The starting design was a 63-residue minibinder with two helices. Its second helix lay along a largely hydrophobic surface of the target, a metallopeptidase family protein from Chloroflexota, while its first helix and C-terminal loop added contacts around that surface.

Target sequence: MRRRRLRITPELVERVWSEILAALPPDLRRAVDNLAVLLEEEPDPEHRQALGLPPGEHLYGMFEGPAWAERERAPIAWPSRIRIFRRPLEADFGDDPFRLRAELRRTLLHELGHYFGLSEEAMSRLGLE

Starting binder sequence: YNPYEPPEAALELARALEAEIQALAREKGLSPKQTQFARWLVGQAREDAEAARQGRPPDWLTR

At the centre, binder Phe37, Trp40 and Leu41 rested against a leucine-rich patch that included target Leu28, Leu109, Leu112 and Leu126. On the first helix, binder Glu20 and Glu27 formed salt bridges with target Arg125, and binder Lys28 paired with target Glu121. The binder's tail reached target Glu19, Phe98 and Arg101.

All structures and binding effects came from a computer model and its scoring of the interface, not from measurement. Each candidate was built on and compared with the best design so far, called the reference. Edits always refer to binder residues.

The first candidate carried Leu17→Arg, which was expected to reduce affinity. Leucine had touched target Leu126 from the first helix, whereas arginine found no lasting partner. A charged side chain was probably a poor substitute at this nonpolar spot, even though a salt bridge appeared between binder Asp48 and target Arg105.

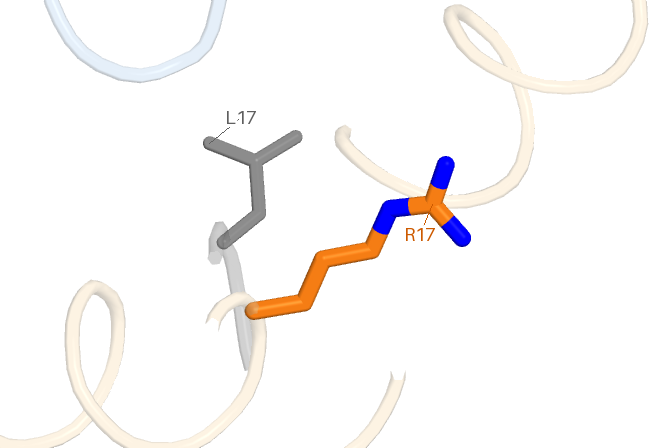
Leu17→Arg, with the old binder overlaid on the new pose, the old side chain gray and the new one orange; target residues, blue in close-ups, are too distant to appear here. Only one of the repeated predictions is pictured each time, with dashes for its possible hydrogen bonds; only those that persist from model to model count as bonds in the text.

With Phe37→Leu, predicted affinity fell. The ring had reached from the second helix to target Leu28, Leu112, Gly113, Phe116 and Leu118. Leucine retained only Leu28 and Phe116, and the binder shifted on the target. Hydrophobicity alone seemed insufficient for a site that accommodated a broad aromatic ring.

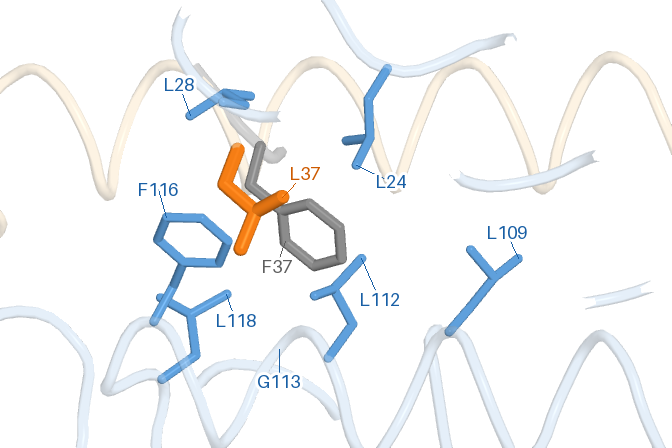
Phe37→Leu among target Leu28, Leu112, Gly113, Phe116 and Leu118.

The next candidate combined Leu24→Ala with Leu41→Phe and was inferior by the score. Alanine gave up the leucine's contacts with target Ala122, Arg125 and Leu126, and the salt bridges of binder Glu27 and Lys28 disappeared. Phenylalanine kept target Leu126 and Leu128 and added Leu109. The losses along the first helix offered a plausible cause, although the edits were not separated.

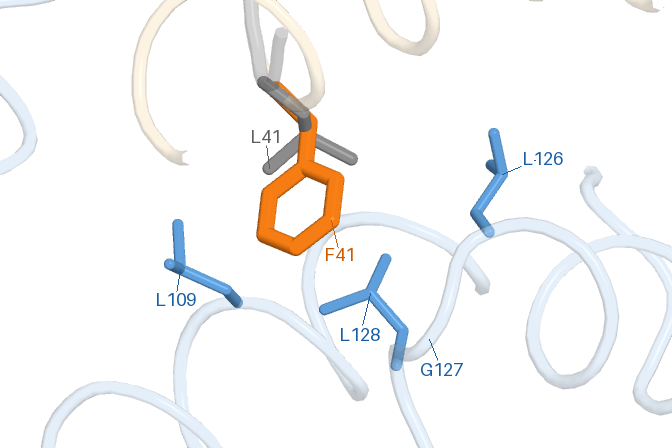
Leu41→Phe beside target Leu109, Leu126 and Leu128.

Together, Pro6→Ser and Gln36→Glu were expected to enhance affinity, and both entered the reference. Position 6, in the N-terminal loop, had no persistent target contact before or after. Glutamate stayed against target Leu28, as glutamine had, but brought a negative charge near target Asp27, normally a liability. Binder Trp40 gained contact with target Leu28. These changes did not clearly explain the improvement, and neither edit could be credited alone.

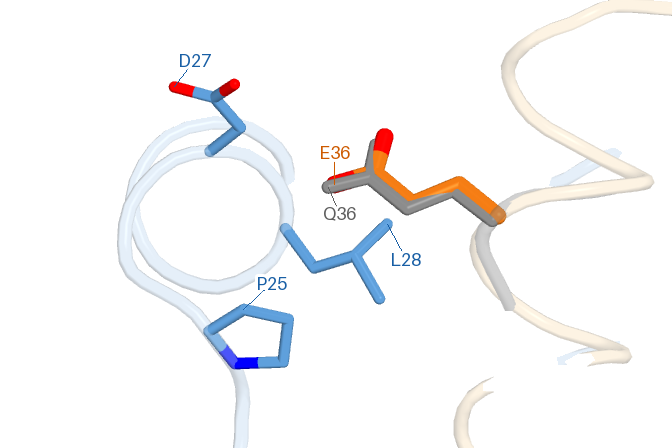
Gln36→Glu near target Pro25, Asp27 and Leu28.

Trp40→Phe was predicted to be harmless but offered no clear gain, so tryptophan stayed. Phenylalanine still covered target Ala23, Leu24 and Pro25, while losing target Leu28, Leu109 and the hydrogen bond to the Ala23 backbone. A smaller aromatic ring may have supplied most of what this site needed, or new contacts from binder Tyr1 to target Phe98 and Ala102 may have compensated.

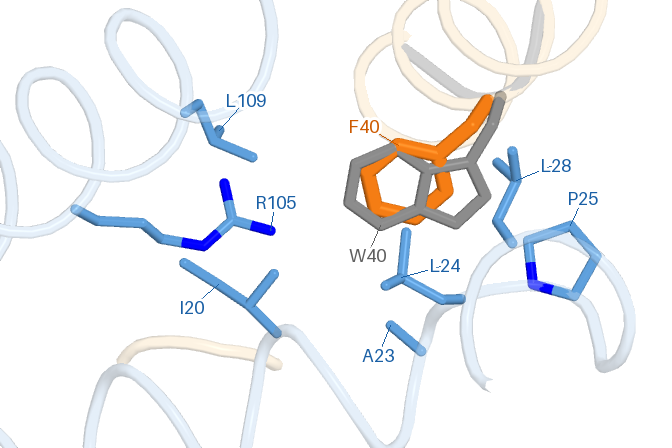
Trp40→Phe with target Ala23, Leu24, Pro25, Leu28 and Leu109.

Pairing Ile21→Leu with Leu24→Ala was predicted to destabilize the complex. Isoleucine had only grazed target Leu126, and neither replacement held on to the target. Once again, alanine at position 24 came with the loss of the binder's Glu27 and Lys28 salt bridges. This repetition suggested that the larger leucine helped seat the first helix, though its replacement was never tested alone.

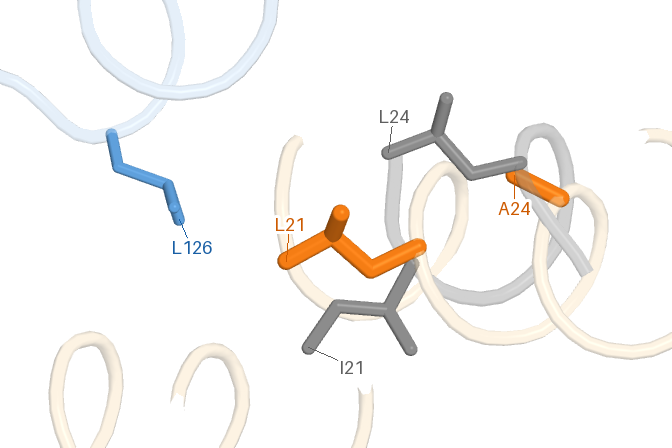
Ile21→Leu and Leu24→Ala near target Leu126, with the old binder overlaid on the new pose.

Leu17→Thr was predicted to be harmful. Contact with target Leu126 vanished, as did the salt bridge between binder Glu20 and target Arg125. Long, charged arginine and short, polar threonine had now fared alike, suggesting that a hydrophobic leucine helped position this part of the helix.

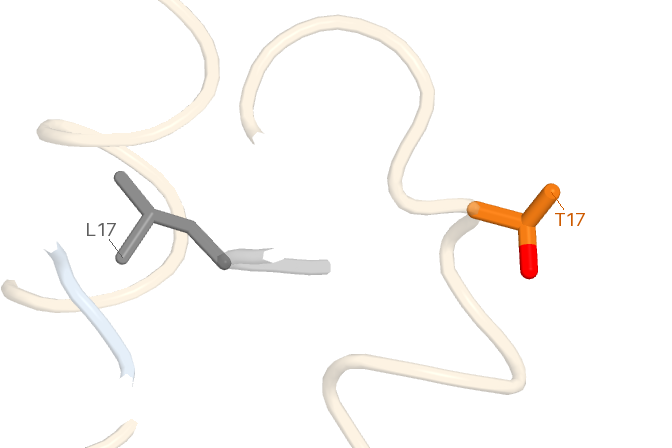
Leu17→Thr, with the old binder overlaid on the new pose and no target residue near enough to draw.

Predicted affinity fell for the candidate carrying Lys28→Asn and Arg63→Lys. Short, neutral asparagine could not maintain the salt bridge to target Glu121. At the binder's C-terminus, lysine remained against target Glu19, while its backbone hydrogen bond moved from target Arg15 to Arg101. The missing charge pair was a likely cost, but the tail edit could also have contributed.

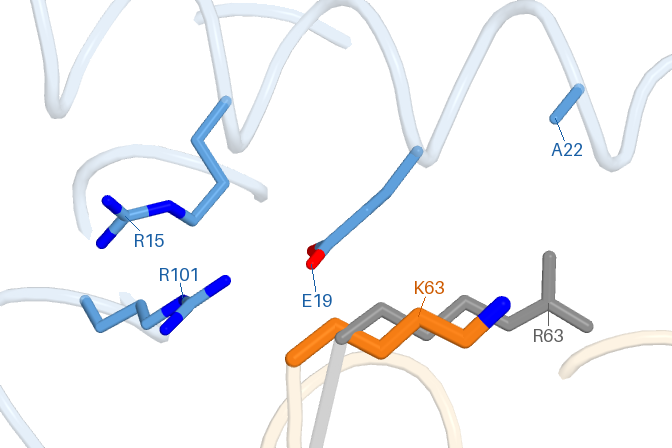
Arg63→Lys with target Arg15, Glu19, Ala22 and Arg101.

The Glu27→Trp candidate was inferior by the score. It exchanged a salt bridge with target Arg125 for contact between the indole and target Glu121. On this charged stretch of the target, a complementary charge appeared to be worth more than a large hydrophobic surface.

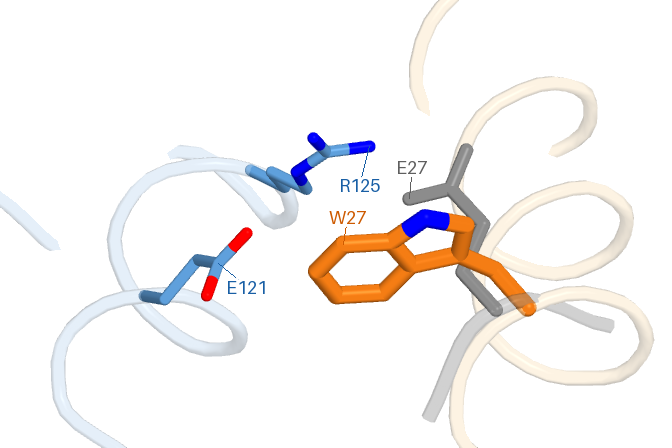
Glu27→Trp beside target Glu121 and Arg125.

Ala10→Gln and Gln22→Glu left predicted affinity essentially unchanged and were not kept. Both positions lay on the first helix, without a regular target partner in either form, which fitted their tolerance of polar replacements. Elsewhere, binder Leu41 traded target Leu126 for Leu109.

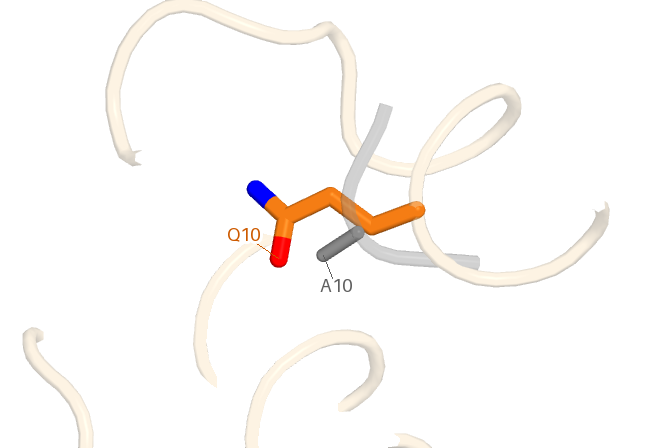
Ala10→Gln, with no target residue within drawing range.

Combining Lys28→Asn with Lys33→Tyr was expected to reduce affinity. The salt bridge to target Glu121 was again lost. On the second helix, tyrosine preserved contacts with target Leu28 and Trp68 and added Asp27 and Ala31, but let go of Phe116. Both candidates containing Asn28 had now fallen behind, which pointed to a useful positive charge there without proving it.

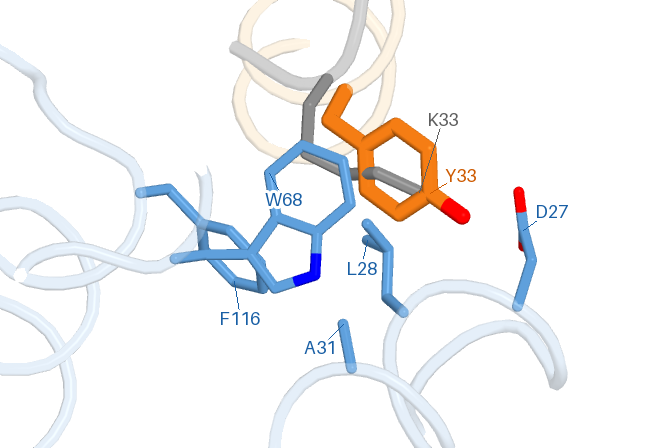
Lys33→Tyr among target Asp27, Leu28, Ala31, Trp68 and Phe116.

With Leu41→Ile, predicted affinity rose, and the edit joined Ser6 and Glu36 in the reference. This second-helix side chain kept target Leu128 but now met Leu109 instead of Leu126. Isoleucine has the same size as leucine and branches closer to the backbone, so it may have fitted the patch better. The surroundings also adjusted: binder Leu30 reached target Leu118, while binder Leu17 and Glu20 parted from target Leu126 and Arg125, respectively. Any benefit therefore need not have been purely local.

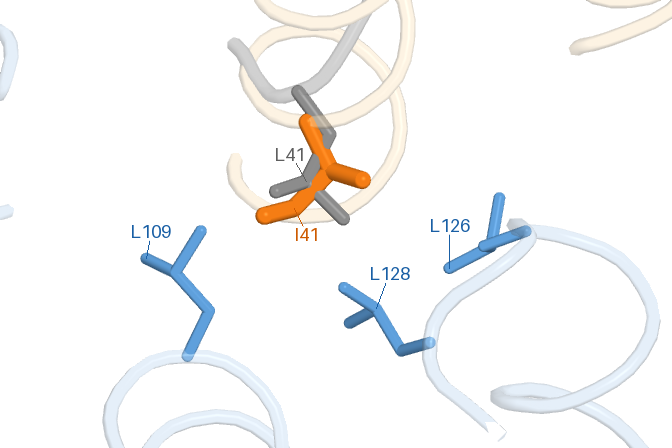
Leu41→Ile with target Leu109, Leu126 and Leu128.

Glu27→Trp together with Glu36→Ile was predicted to destabilize the complex. Tryptophan surrendered the salt bridge to target Arg125 and found no stable contact in return. Isoleucine removed the like-charge pairing with target Asp27, kept target Leu28 and added Pro25. That looked chemically reasonable, so the tryptophan, already unfavorable alone in an earlier reference, was the likelier cause.

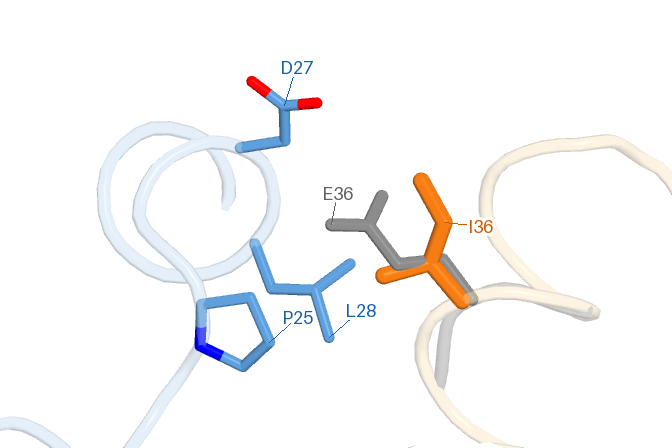
Glu36→Ile near target Pro25, Asp27 and Leu28.

A candidate with Lys28→Arg and Leu61→Phe was about level with the reference by the score and was not carried forward. Arginine maintained the salt bridge to target Glu121 and, like lysine, lay near the positive target Arg125. In the tail, phenylalanine met target Phe98 and Arg101 just as leucine had. Preserving charge at one site and hydrophobicity at the other probably accounted for the tolerance.

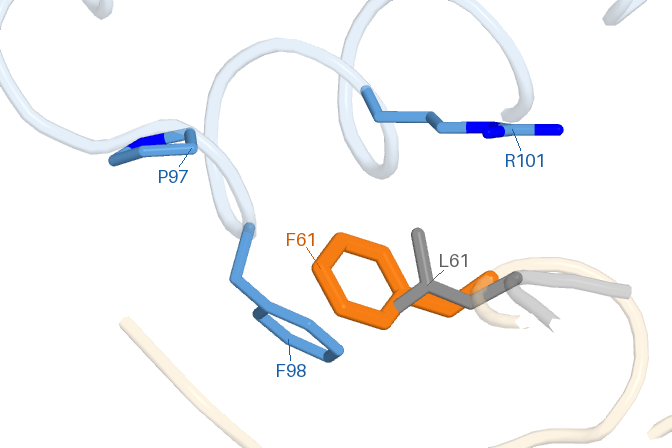
Leu61→Phe beside target Pro97, Phe98 and Arg101.

Pro3→Phe, in the N-terminal loop, was predicted to be harmful. Neither residue engaged the target consistently. Elsewhere, binder Leu30 lost target Leu118, while binder Glu20 regained its salt bridge to target Arg125. The contacts gave no clear explanation, although proline's rigidity may have helped shape the loop.

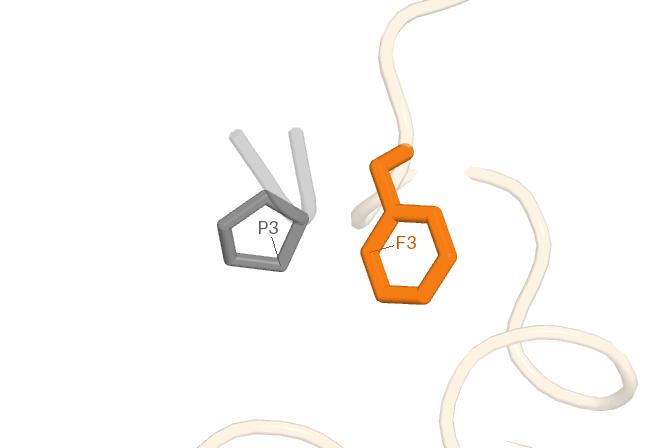
Pro3→Phe, with no target residue close enough to show.

For Ala38→Met with Arg63→Tyr, predicted affinity fell sharply. Methionine, on the second helix, kept target Leu126 and reached Leu118, which binder Leu30 no longer touched. Tyrosine lost the salt bridge to target Glu19 and had no lasting partner. Crowding at position 38, loss of the tail's charge pair, or both could have been responsible.

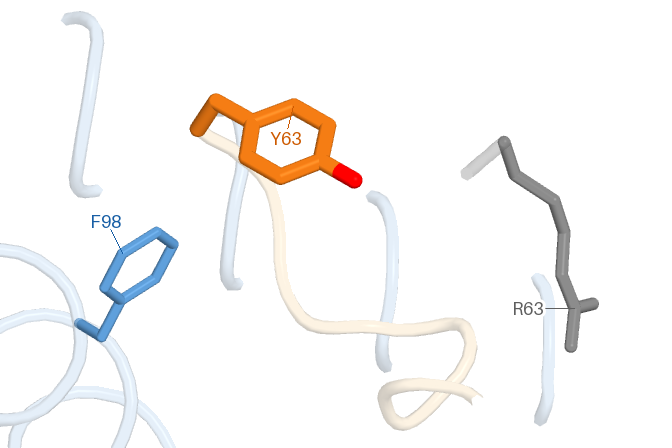
Arg63→Tyr near target Phe98, with the old binder overlaid on the new pose.

The best design overall thus carried Pro6→Ser, Gln36→Glu and Leu41→Ile. It was superior to the start by the score, and its interface was predicted with confidence.

Final binder sequence: YNPYESPEAALELARALEAEIQALAREKGLSPKQTEFARWIVGQAREDAEAARQGRPPDWLTR

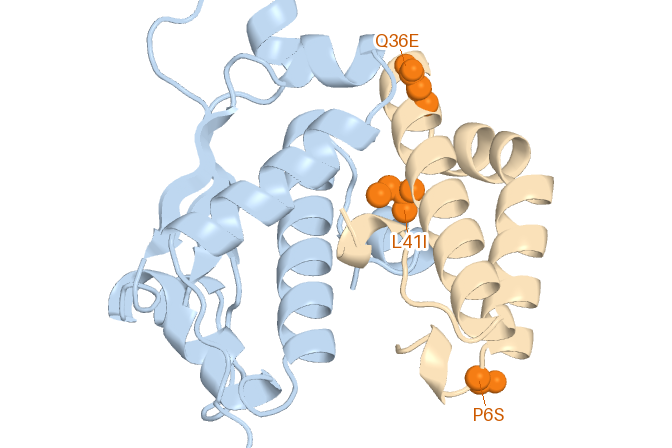
The final complex, with the target pale blue, the binder pale orange and the side chains that differ from the start as orange spheres.

For this target, the predictions favored a hydrophobic helix face of the appropriate shape: phenylalanine over leucine at binder position 37, an aromatic ring at 40, where tryptophan and phenylalanine both served, and isoleucine over leucine at 41. Binder Gln34 and Gln44 supplied hydrogen bonds, and Trp60 lay against the target from the tail, although none of these was varied. Position 61 accepted either leucine or phenylalanine.

Around that core, the predictions favored complementary charges, most clearly binder Glu27 opposite target Arg125. Paired edits also suggested keeping lysine or arginine at 28 for target Glu121, arginine at 63 for target Glu19, leucine at 24 and a small residue at 38, while Ser6 and Glu36 were supported only as a pair. The changes to avoid were a polar residue at 17, tryptophan at 27, leucine at 37, phenylalanine in place of Pro3 and, most strongly, methionine at 38 combined with tyrosine at 63.